The binder covers a patch of loops and short helical segments on a phage N-6-adenine-methyltransferase from Gammaproteobacteria, where acidic side chains lie beside aromatic and small nonpolar ones. All structures here are computed, and every effect on binding is a prediction drawn from how a structure prediction model rates the interface, with nothing measured.

Target sequence: MMTKDSYRTPRPVFDYYHQTYNFALDTAASEHNALLPYFITEQENTHEVDWFAAAGCNQGRYAWTNPPYSNIGPFVDTAIKWQAKGFGCVMLVMMDQSVGWYKRAIQHCQEVHLVIGGRLAFINPVTNEPANGNNKGSMFLVFHPYGRPCEPRYSHVERDALMLGVEGCIKSEEAA

Starting design, a 63-residue minibinder: MRELRRLARRAGLDPDEVLSELALADGDYAQEVMAAGRAELSEESFQAFRLLFRKLRWDAKNR

Backbone model:
Amino acid sequence: MMTKDSYRTPRPVFDYYHQTYNFALDTAASEHNALLPYFITEQENTHEVDWFAAAGCNQGRYAWTNPPYSNIGPFVDTAIKWQAKGFGCVMLVMMDQSVGWYKRAIQHCQEVHLVIGGRLAFINPVTNEPANGNNKGSMFLVFHPYGRPCEPRYSHVERDALMLGVEGCIKSEEAA
Amino acid sequence: MRELRRLARRAGLDPDEVLSELALADGDYAQEVMAAGRAELSEESFQAFRLLFRKLRWDAKNR
Repeated sequence: MMTKDSYRTPRPVFDYYHQTYNFALDTAASEHNALLPYFITEQENTHEVDWFAAAGCNQGRYAWTNPPYSNIGPFVDTAIKWQAKGFGCVMLVMMDQSVGWYKRAIQHCQEVHLVIGGRLAFINPVTNEPANGNNKGSMFLVFHPYGRPCEPRYSHVERDALMLGVEGCIKSEEAA
Repeated sequence: MRELRRLARRAGLDPDEVLSELALADGDYAQEVMAAGRAELSEESFQAFRLLFRKLRWDAKNR
């Protein structure tokens, strides 16, 4: 049941990946919480919207997706659809390797970034406060434009680096 | 912005007042405006409107 378990991305986490991917579209946002000028709301339904039209771009861009965790599957399927048309995606999801959407995702994404060193504290959409006690780890699924099905590369990203945003991204690249 | 001003003029409205109202509208009203645009505009016009509407509101929020 999707009662109050939808979560918003902490801004530094978005900034960390935005530094690398220069996102053109937020596929699961609201007027209150949009991280980019161009976004798709639940009412608009990201599964029915042309991502290039919504972003005002023509190819080779990346979307950011933090889907409602009670309904991740359709977002994975939609990301795969637009990946085939040249729109990449970085999707933040909770780790759950036993479900069908995970199996479908790893058949199409090229990278899986596993969050280590602690748990992300997402913003509770009801209270507007960080939520404690996240029961599952987090990971990022990276769908490159036009990427072909293959075994993804698995790597780690430090929770603390994510929470430093752009600075964390720079430091992570320097340490690699 | 030229396209959004043109649409306001076609409707007989003051473009500057329309732009100001749209930029400052709360989220509930913004949803109503978007729904009306989807219902009243051709697909091509709606897509153009959505981009302009999103940009207008983003710029107002991030001045």

The binder meets the target mostly through helix 5. Its Arg50, Arg54, Arg57 and Lys61 form salt bridges in the acidic region made by target Glu31 and Glu44. Binder Leu51 rests on target Tyr38, Ala55 and Gly56, and binder Trp58 lies across target Leu35, Leu36 and Pro37. Helix 4 adds contacts from Ala30 and Gln31. All substitutions are in the binder, and each candidate is built from and compared with the current lead, initially the starting design.

## Candidate 1: Gln31Glu

Gln31Glu, in helix 4, leaves predicted affinity essentially unchanged. The glutamine donates or accepts a hydrogen bond at target Gln43, whereas the glutamate hydrogen-bonds to target His32 and lies against target Glu31. Binder Asp28 also gains hydrogen bonding to His32, and binder Lys55 meets target Tyr38, but binder Gln47, Arg50 and Arg54 each give up some packing. The gains and losses appear to cancel, and the starting design remains the current lead.

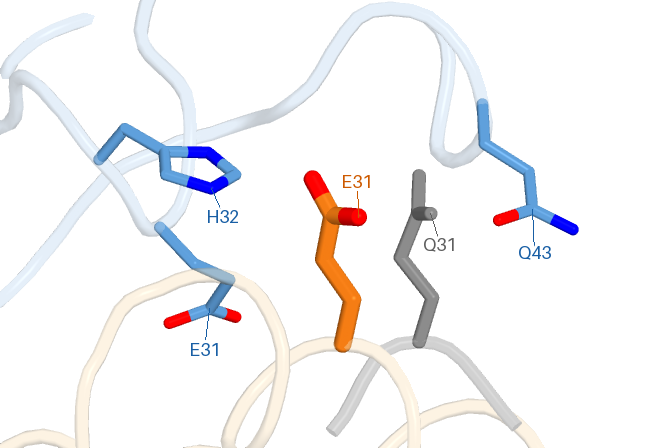
Gln31Glu near target Glu31, His32 and Gln43, with the old side chain in gray, the new one in orange and target residues in blue. Throughout, dashed lines are the polar contacts of just the one model drawn; the text goes by what most predictions agree on, which may be fewer bonds.

## Candidate 2: Leu51Tyr

With Leu51Tyr in helix 5, predicted affinity is much lower. The leucine fits against target Tyr38, Ala55 and Gly56, while the tyrosine variant cannot be placed on the target with confidence. Alanine and glycine leave a surface close to the backbone, which probably has little room for a rigid ring tipped with a hydroxyl. Leucine stays.

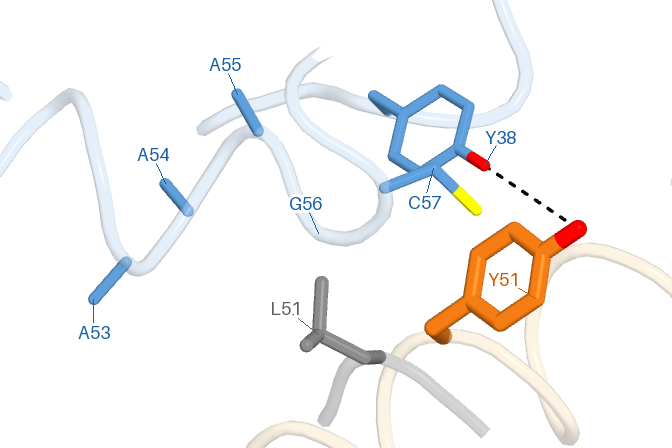
Leu51Tyr beside target Tyr38 and the stretch from Ala53 to Cys57.

## Candidate 3: Arg50Glu

Predicted affinity decreases sharply with Arg50Glu, also in helix 5. The arginine forms a salt bridge with target Glu44 and packs against target Ala54; with glutamate, no reliable complex emerges. The charge reversal likely turns attraction to Glu44 into repulsion, and it is not kept.

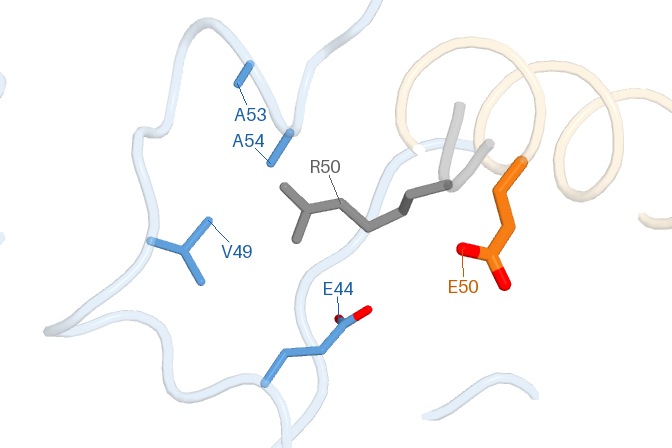
Arg50Glu with target Glu44, Val49, Ala53 and Ala54.

## Candidate 4: Arg54Phe and Arg57Tyr

Arg54Phe and Arg57Tyr together give a much lower predicted affinity. In the current lead, Arg54 bridges target Glu31 and Glu44, hydrogen-bonds to the backbone of target Phe39, and lies against target Tyr38 and Phe39. Arg57 also pairs with Glu31. Aromatic rings can offer packing but no positive charge, which may be why the variant's position on the target is uncertain. The two effects cannot be separated, and both arginines remain.

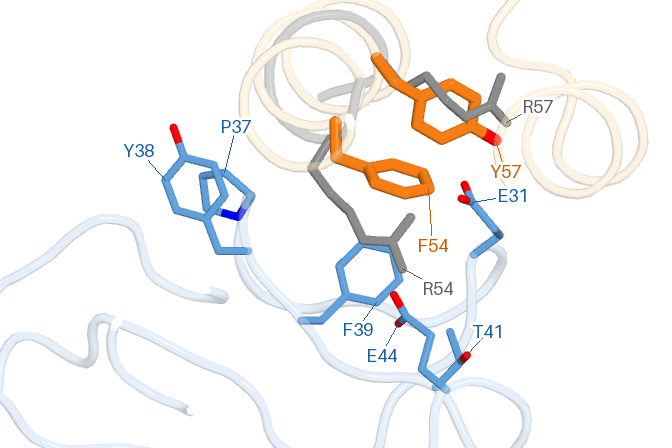
Arg54Phe and Arg57Tyr, overlaid on the current lead's pose, near target Glu31, Tyr38, Phe39 and Glu44.

## Candidate 5: Arg38Pro

For Arg38Pro in helix 4, predicted affinity is far lower. Binder Arg38 has no consistent contact with the target, yet the variant yields no dependable binding mode. Proline lacks the amide hydrogen that helical hydrogen bonding requires, so a distortion of the binder itself is a plausible cause. The current lead stands.

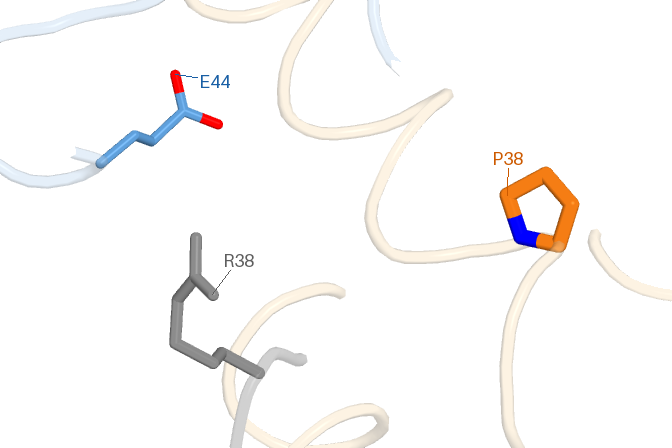
Arg38Pro, overlaid on the current lead's pose, near target Glu44.

## Candidate 6: Gly27Ala and Arg54Asn

Combining Gly27Ala in helix 4 with Arg54Asn in helix 5 greatly decreases predicted affinity. Gly27 only grazes target Glu31, and the model cannot settle on a placement for the variant. Asparagine can form hydrogen bonds, but it is neutral and probably too short to span target Glu31 and Glu44 as arginine does. The methyl group added at position 27 may also contribute. Neither substitution is retained.

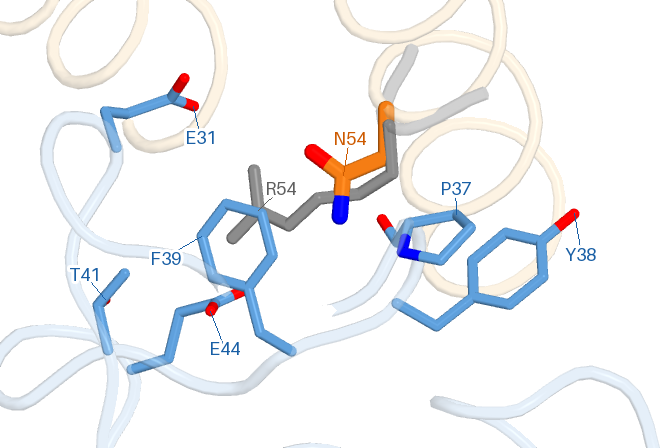
Arg54Asn, overlaid on the current lead's pose, with target Glu31, Tyr38, Phe39 and Glu44.

## Candidate 7: Arg38Trp and Leu51Met

Predicted affinity is much lower when Arg38Trp accompanies Leu51Met. The first puts a bulky ring at a position with no regular target contact. The second replaces the branched leucine that rests on target Tyr38, Ala55 and Gly56 with a longer, more flexible chain. No trustworthy complex results, and either change could be responsible. The pair is set aside.

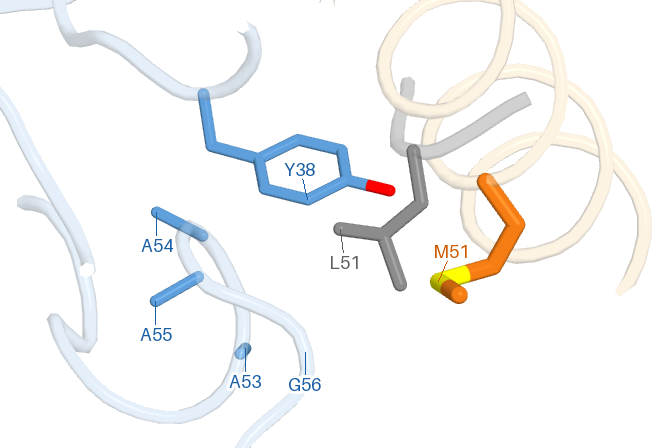
Leu51Met, overlaid on the current lead's pose, beside target Tyr38, Ala55 and Gly56.

## Candidate 8: Arg38Asp and Arg54Pro

Arg38Asp with Arg54Pro produces a large decrease in predicted affinity. The variant has no well-defined position on the target. Proline cannot reproduce the salt bridges of Arg54 and may kink the main binding helix, while aspartate adds negative charge to a binder facing an acidic patch. Their separate shares are unknown, and the current lead is unchanged.

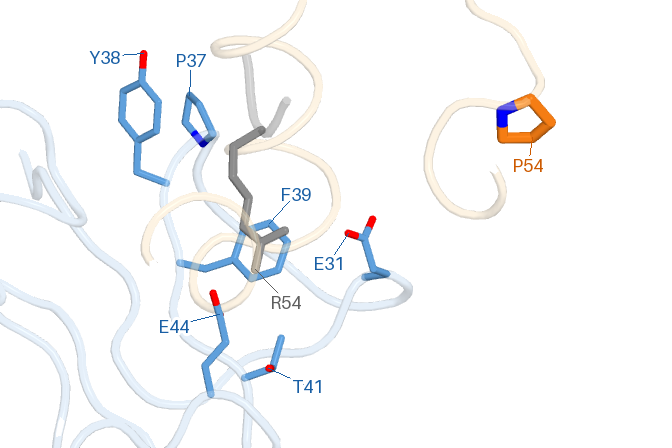
Arg54Pro, overlaid on the current lead's pose, near target Glu31, Tyr38, Phe39 and Glu44.

## Candidate 9: Gln31Asn and Gln47Asn

With Gln31Asn in helix 4 and Gln47Asn in helix 5, predicted affinity increases. Each substitution keeps an amide and shortens the side chain by one carbon. Asn31 gives up the hydrogen bond to target Gln43 and only brushes target Glu31, Thr41 and Gln43, while Asn47 preserves the packing on target Ala53. Binder Met34 newly rests against target Glu44. The shorter side chains may let the helices seat more comfortably, though neither can be credited alone. This candidate becomes the current lead.

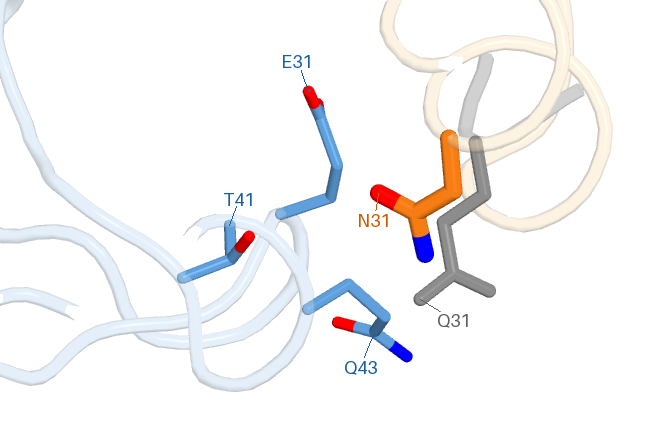
Gln31Asn with target Glu31, Thr41 and Gln43.

## Candidate 10: Leu22Ala

Predicted affinity is higher with Leu22Ala in helix 3. Neither side chain makes a lasting contact with the target, so the effect is presumably indirect, perhaps a small shift in how the binder's helices pack. Binder Asp28 now hydrogen-bonds to target His32, Asn31 packs against target Glu31, and Lys55 against target Tyr38. Meanwhile, Met34 leaves target Glu44 and Arg54 leaves target Tyr38. A partly similar rearrangement brings no gain in candidate 1, so these contacts do not fully explain the result. Ala22 joins the current lead.

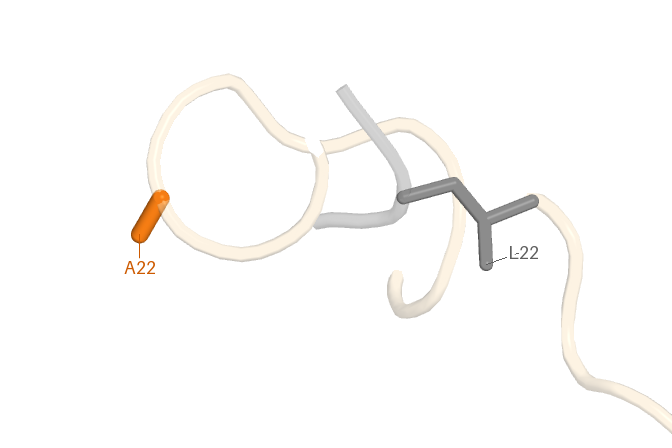
Leu22Ala, with the previous binder overlaid on the new pose and no target residue near enough to draw.

## Candidate 11: Asn31Lys

Asn31Lys decreases predicted affinity. Both side chains pack against target Glu31, and the lysine forms no salt bridge despite its complementary charge. The contacts offer no clear reason for the decrease, but a positive charge near an acid evidently does not guarantee a gain. Asn31 is kept.

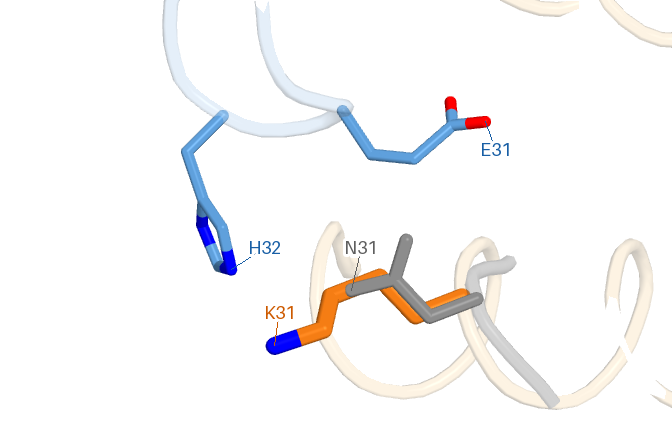
Asn31Lys beside target Glu31 and His32.

## Candidate 12: Lys61Asp

Near the end of helix 5, Lys61Asp gives a lower predicted affinity. Lys61 has only a glancing contact with target Glu31 in the current lead, and aspartate has no persistent contact at all. Binder Leu51 also loses its packing on target Ala55. Even a loosely placed lysine may provide attraction to the acidic surface, which aspartate would reverse. Lysine remains.

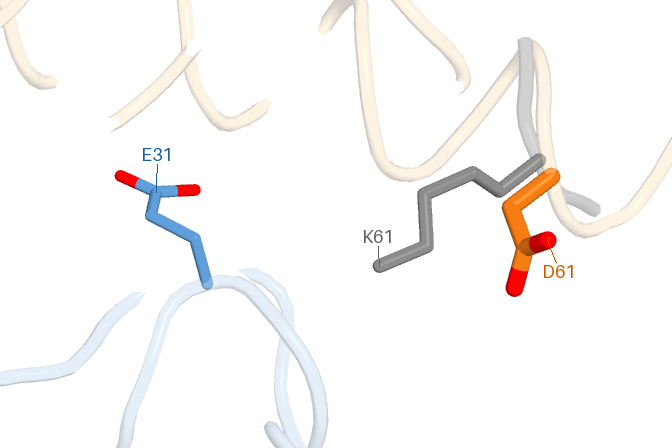
Lys61Asp near target Glu31.

## Candidate 13: Phe46Tyr

Predicted affinity increases with Phe46Tyr in helix 5. The phenylalanine makes only slight contact with target Glu44, whereas the tyrosine both packs against it and forms a hydrogen bond. The added hydroxyl likely gives the carboxylate a polar partner while preserving the ring's shape. The other contacts hold, and this candidate is the new current lead.

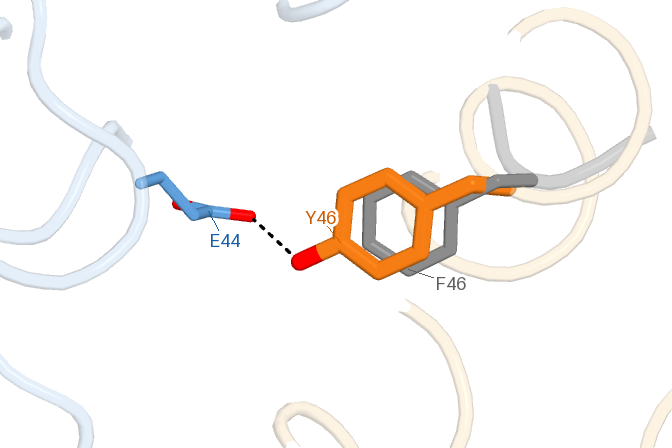
Phe46Tyr with target Glu44.

## Candidate 14: Arg50Trp

Arg50Trp leads to a far lower predicted affinity. The arginine's salt bridge to target Glu44 and packing on target Ala54 give way to a complex that cannot be modelled with confidence. Tryptophan is large but uncharged, suggesting that bulk is no substitute for the ion pair. The substitution is dropped.

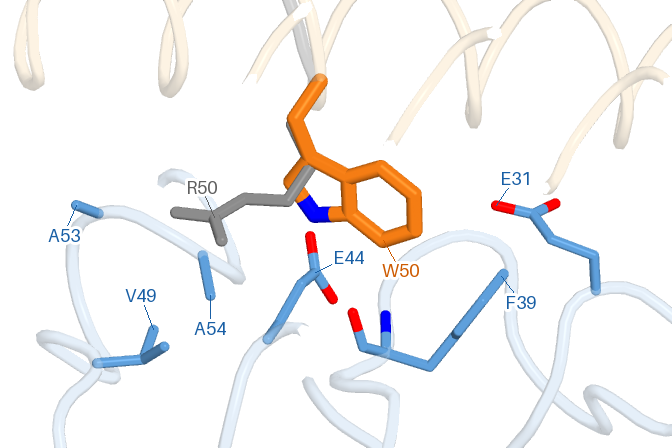
Arg50Trp, overlaid on the current lead's pose, among target Phe39, Glu44, Val49, Ala53 and Ala54.

## Candidate 15: Arg54Ile

With Arg54Ile, predicted affinity decreases steeply. Isoleucine can supply neither the salt bridges to target Glu31 and Glu44 nor the side-chain hydrogen bond to the backbone of target Phe39, and the variant finds no convincing placement. Unlike the earlier paired substitutions, this one isolates position 54 and shows that losing its arginine can be enough for a large predicted loss. Arg54 is retained.

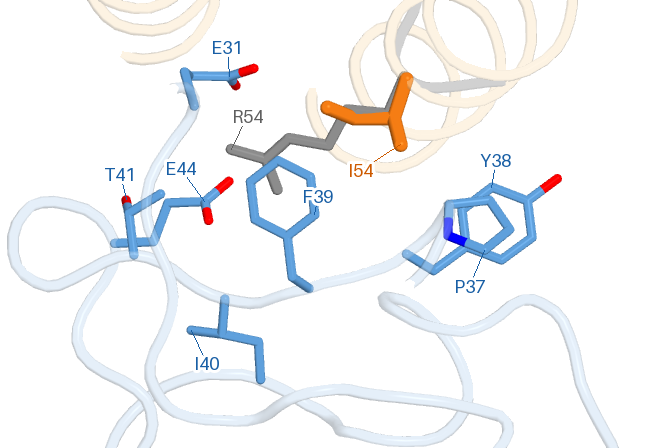
Arg54Ile, overlaid on the current lead's pose, near target Glu31, Tyr38, Phe39 and Glu44.

## Candidate 16: Arg50Met

Predicted affinity is again much lower with Arg50Met. Methionine keeps the packing on target Ala54 but loses the salt bridge to target Glu44. Binder Tyr46 also stops packing on Glu44, and Leu51 on target Ala55. Because methionine mimics the nonpolar stem of arginine, the result points to the charged tip as the essential part. The current lead holds.

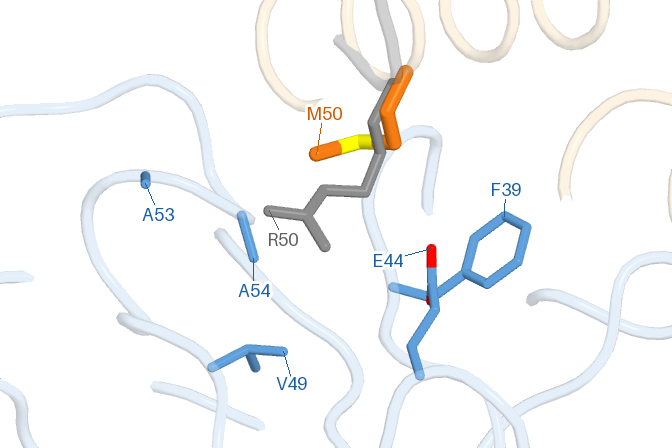
Arg50Met with target Phe39, Glu44, Val49, Ala53 and Ala54.

## Candidate 17: Arg50Val

Arg50Val greatly decreases predicted affinity. The short valine only skims target Glu44 and no longer packs on target Ala54, while binder Asn47 and Leu51 lose their packing on target Ala53 and Ala55, respectively. Acidic, aromatic, flexible and branched replacements all fare poorly here, consistent with a need for a long, positively charged side chain. Arginine stays.

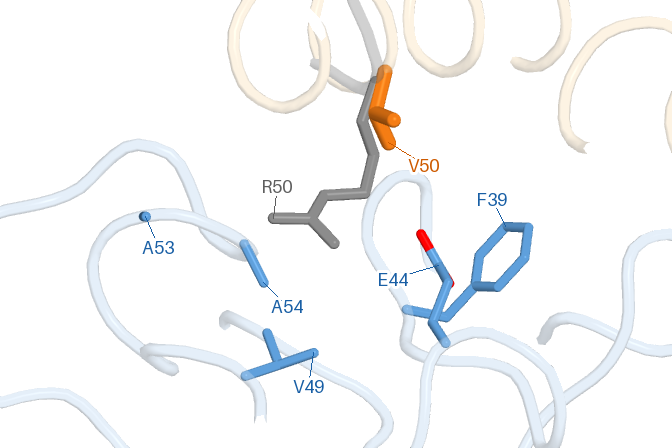
Arg50Val beside target Phe39, Glu44, Val49, Ala53 and Ala54.

## Candidate 18: Gly27Asn and Tyr46Lys

For Gly27Asn combined with Tyr46Lys, predicted affinity is far lower. Gly27 lightly touches target Glu31 and His32, where a side chain might cause crowding. Lysine could in principle pair with target Glu44, but it removes the ring and hydroxyl that already engage that residue. The variant has no reliable pose, so the cause remains unresolved, and neither substitution is adopted.

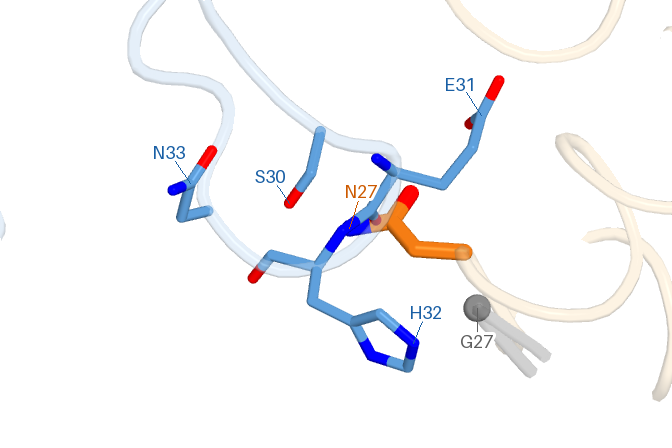
Gly27Asn, overlaid on the current lead's pose, near target Ser30, Glu31, His32 and Asn33.

## The resulting design

The best design is candidate 13, which carries Leu22Ala, Gln31Asn, Phe46Tyr and Gln47Asn. Its predicted affinity is much higher than that of the starting design, and its interface is modelled with confidence.

Final sequence: MRELRRLARRAGLDPDEVLSEAALADGDYANEVMAAGRAELSEESYNAFRLLFRKLRWDAKNR

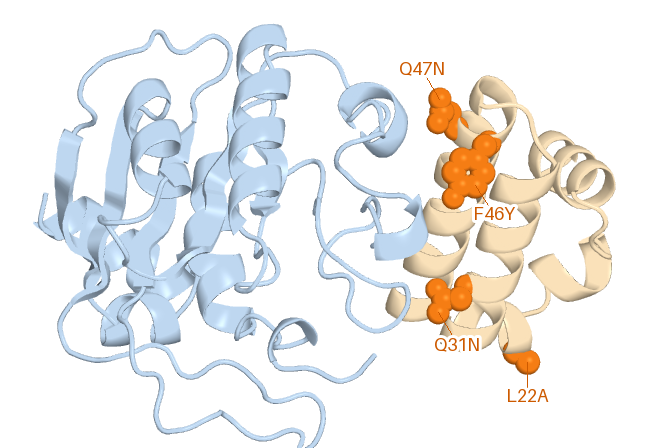
The final complex, with the target in pale blue, the binder in pale orange and the side chains that differ from the start as orange spheres.

## What the predictions favor

The predictions favor long, positively charged side chains directed at target Glu31 and Glu44. Binder Arg50 pairs with Glu44, and Arg54 spans both acids while hydrogen-bonding to the backbone of target Phe39. Every candidate replacing either arginine has much lower predicted affinity. Arg57 also engages Glu31, though it is never varied alone. Tyrosine is preferred to phenylalanine at position 46, where it adds a hydrogen bond to Glu44, and lysine to aspartate at position 61.

Beside this charged center, binder Leu51 suits the surface formed by target Tyr38, Ala55 and Gly56, with Lys55 also resting on Tyr38. Trp58 covers target Leu35, Leu36 and Pro37, although its importance is untested. At the edges, Asp28 hydrogen-bonds to target His32, Ala30 packs on target Glu31, and Arg38 now rests on target Gln43. The predictions favor the asparagine pair at positions 31 and 47, and alanine at position 22 away from the interface.

The changes to avoid are removing or reversing the charge at binder positions 50 and 54, tyrosine at 51, lysine at 31, an acid at 61, and proline within the binding helices.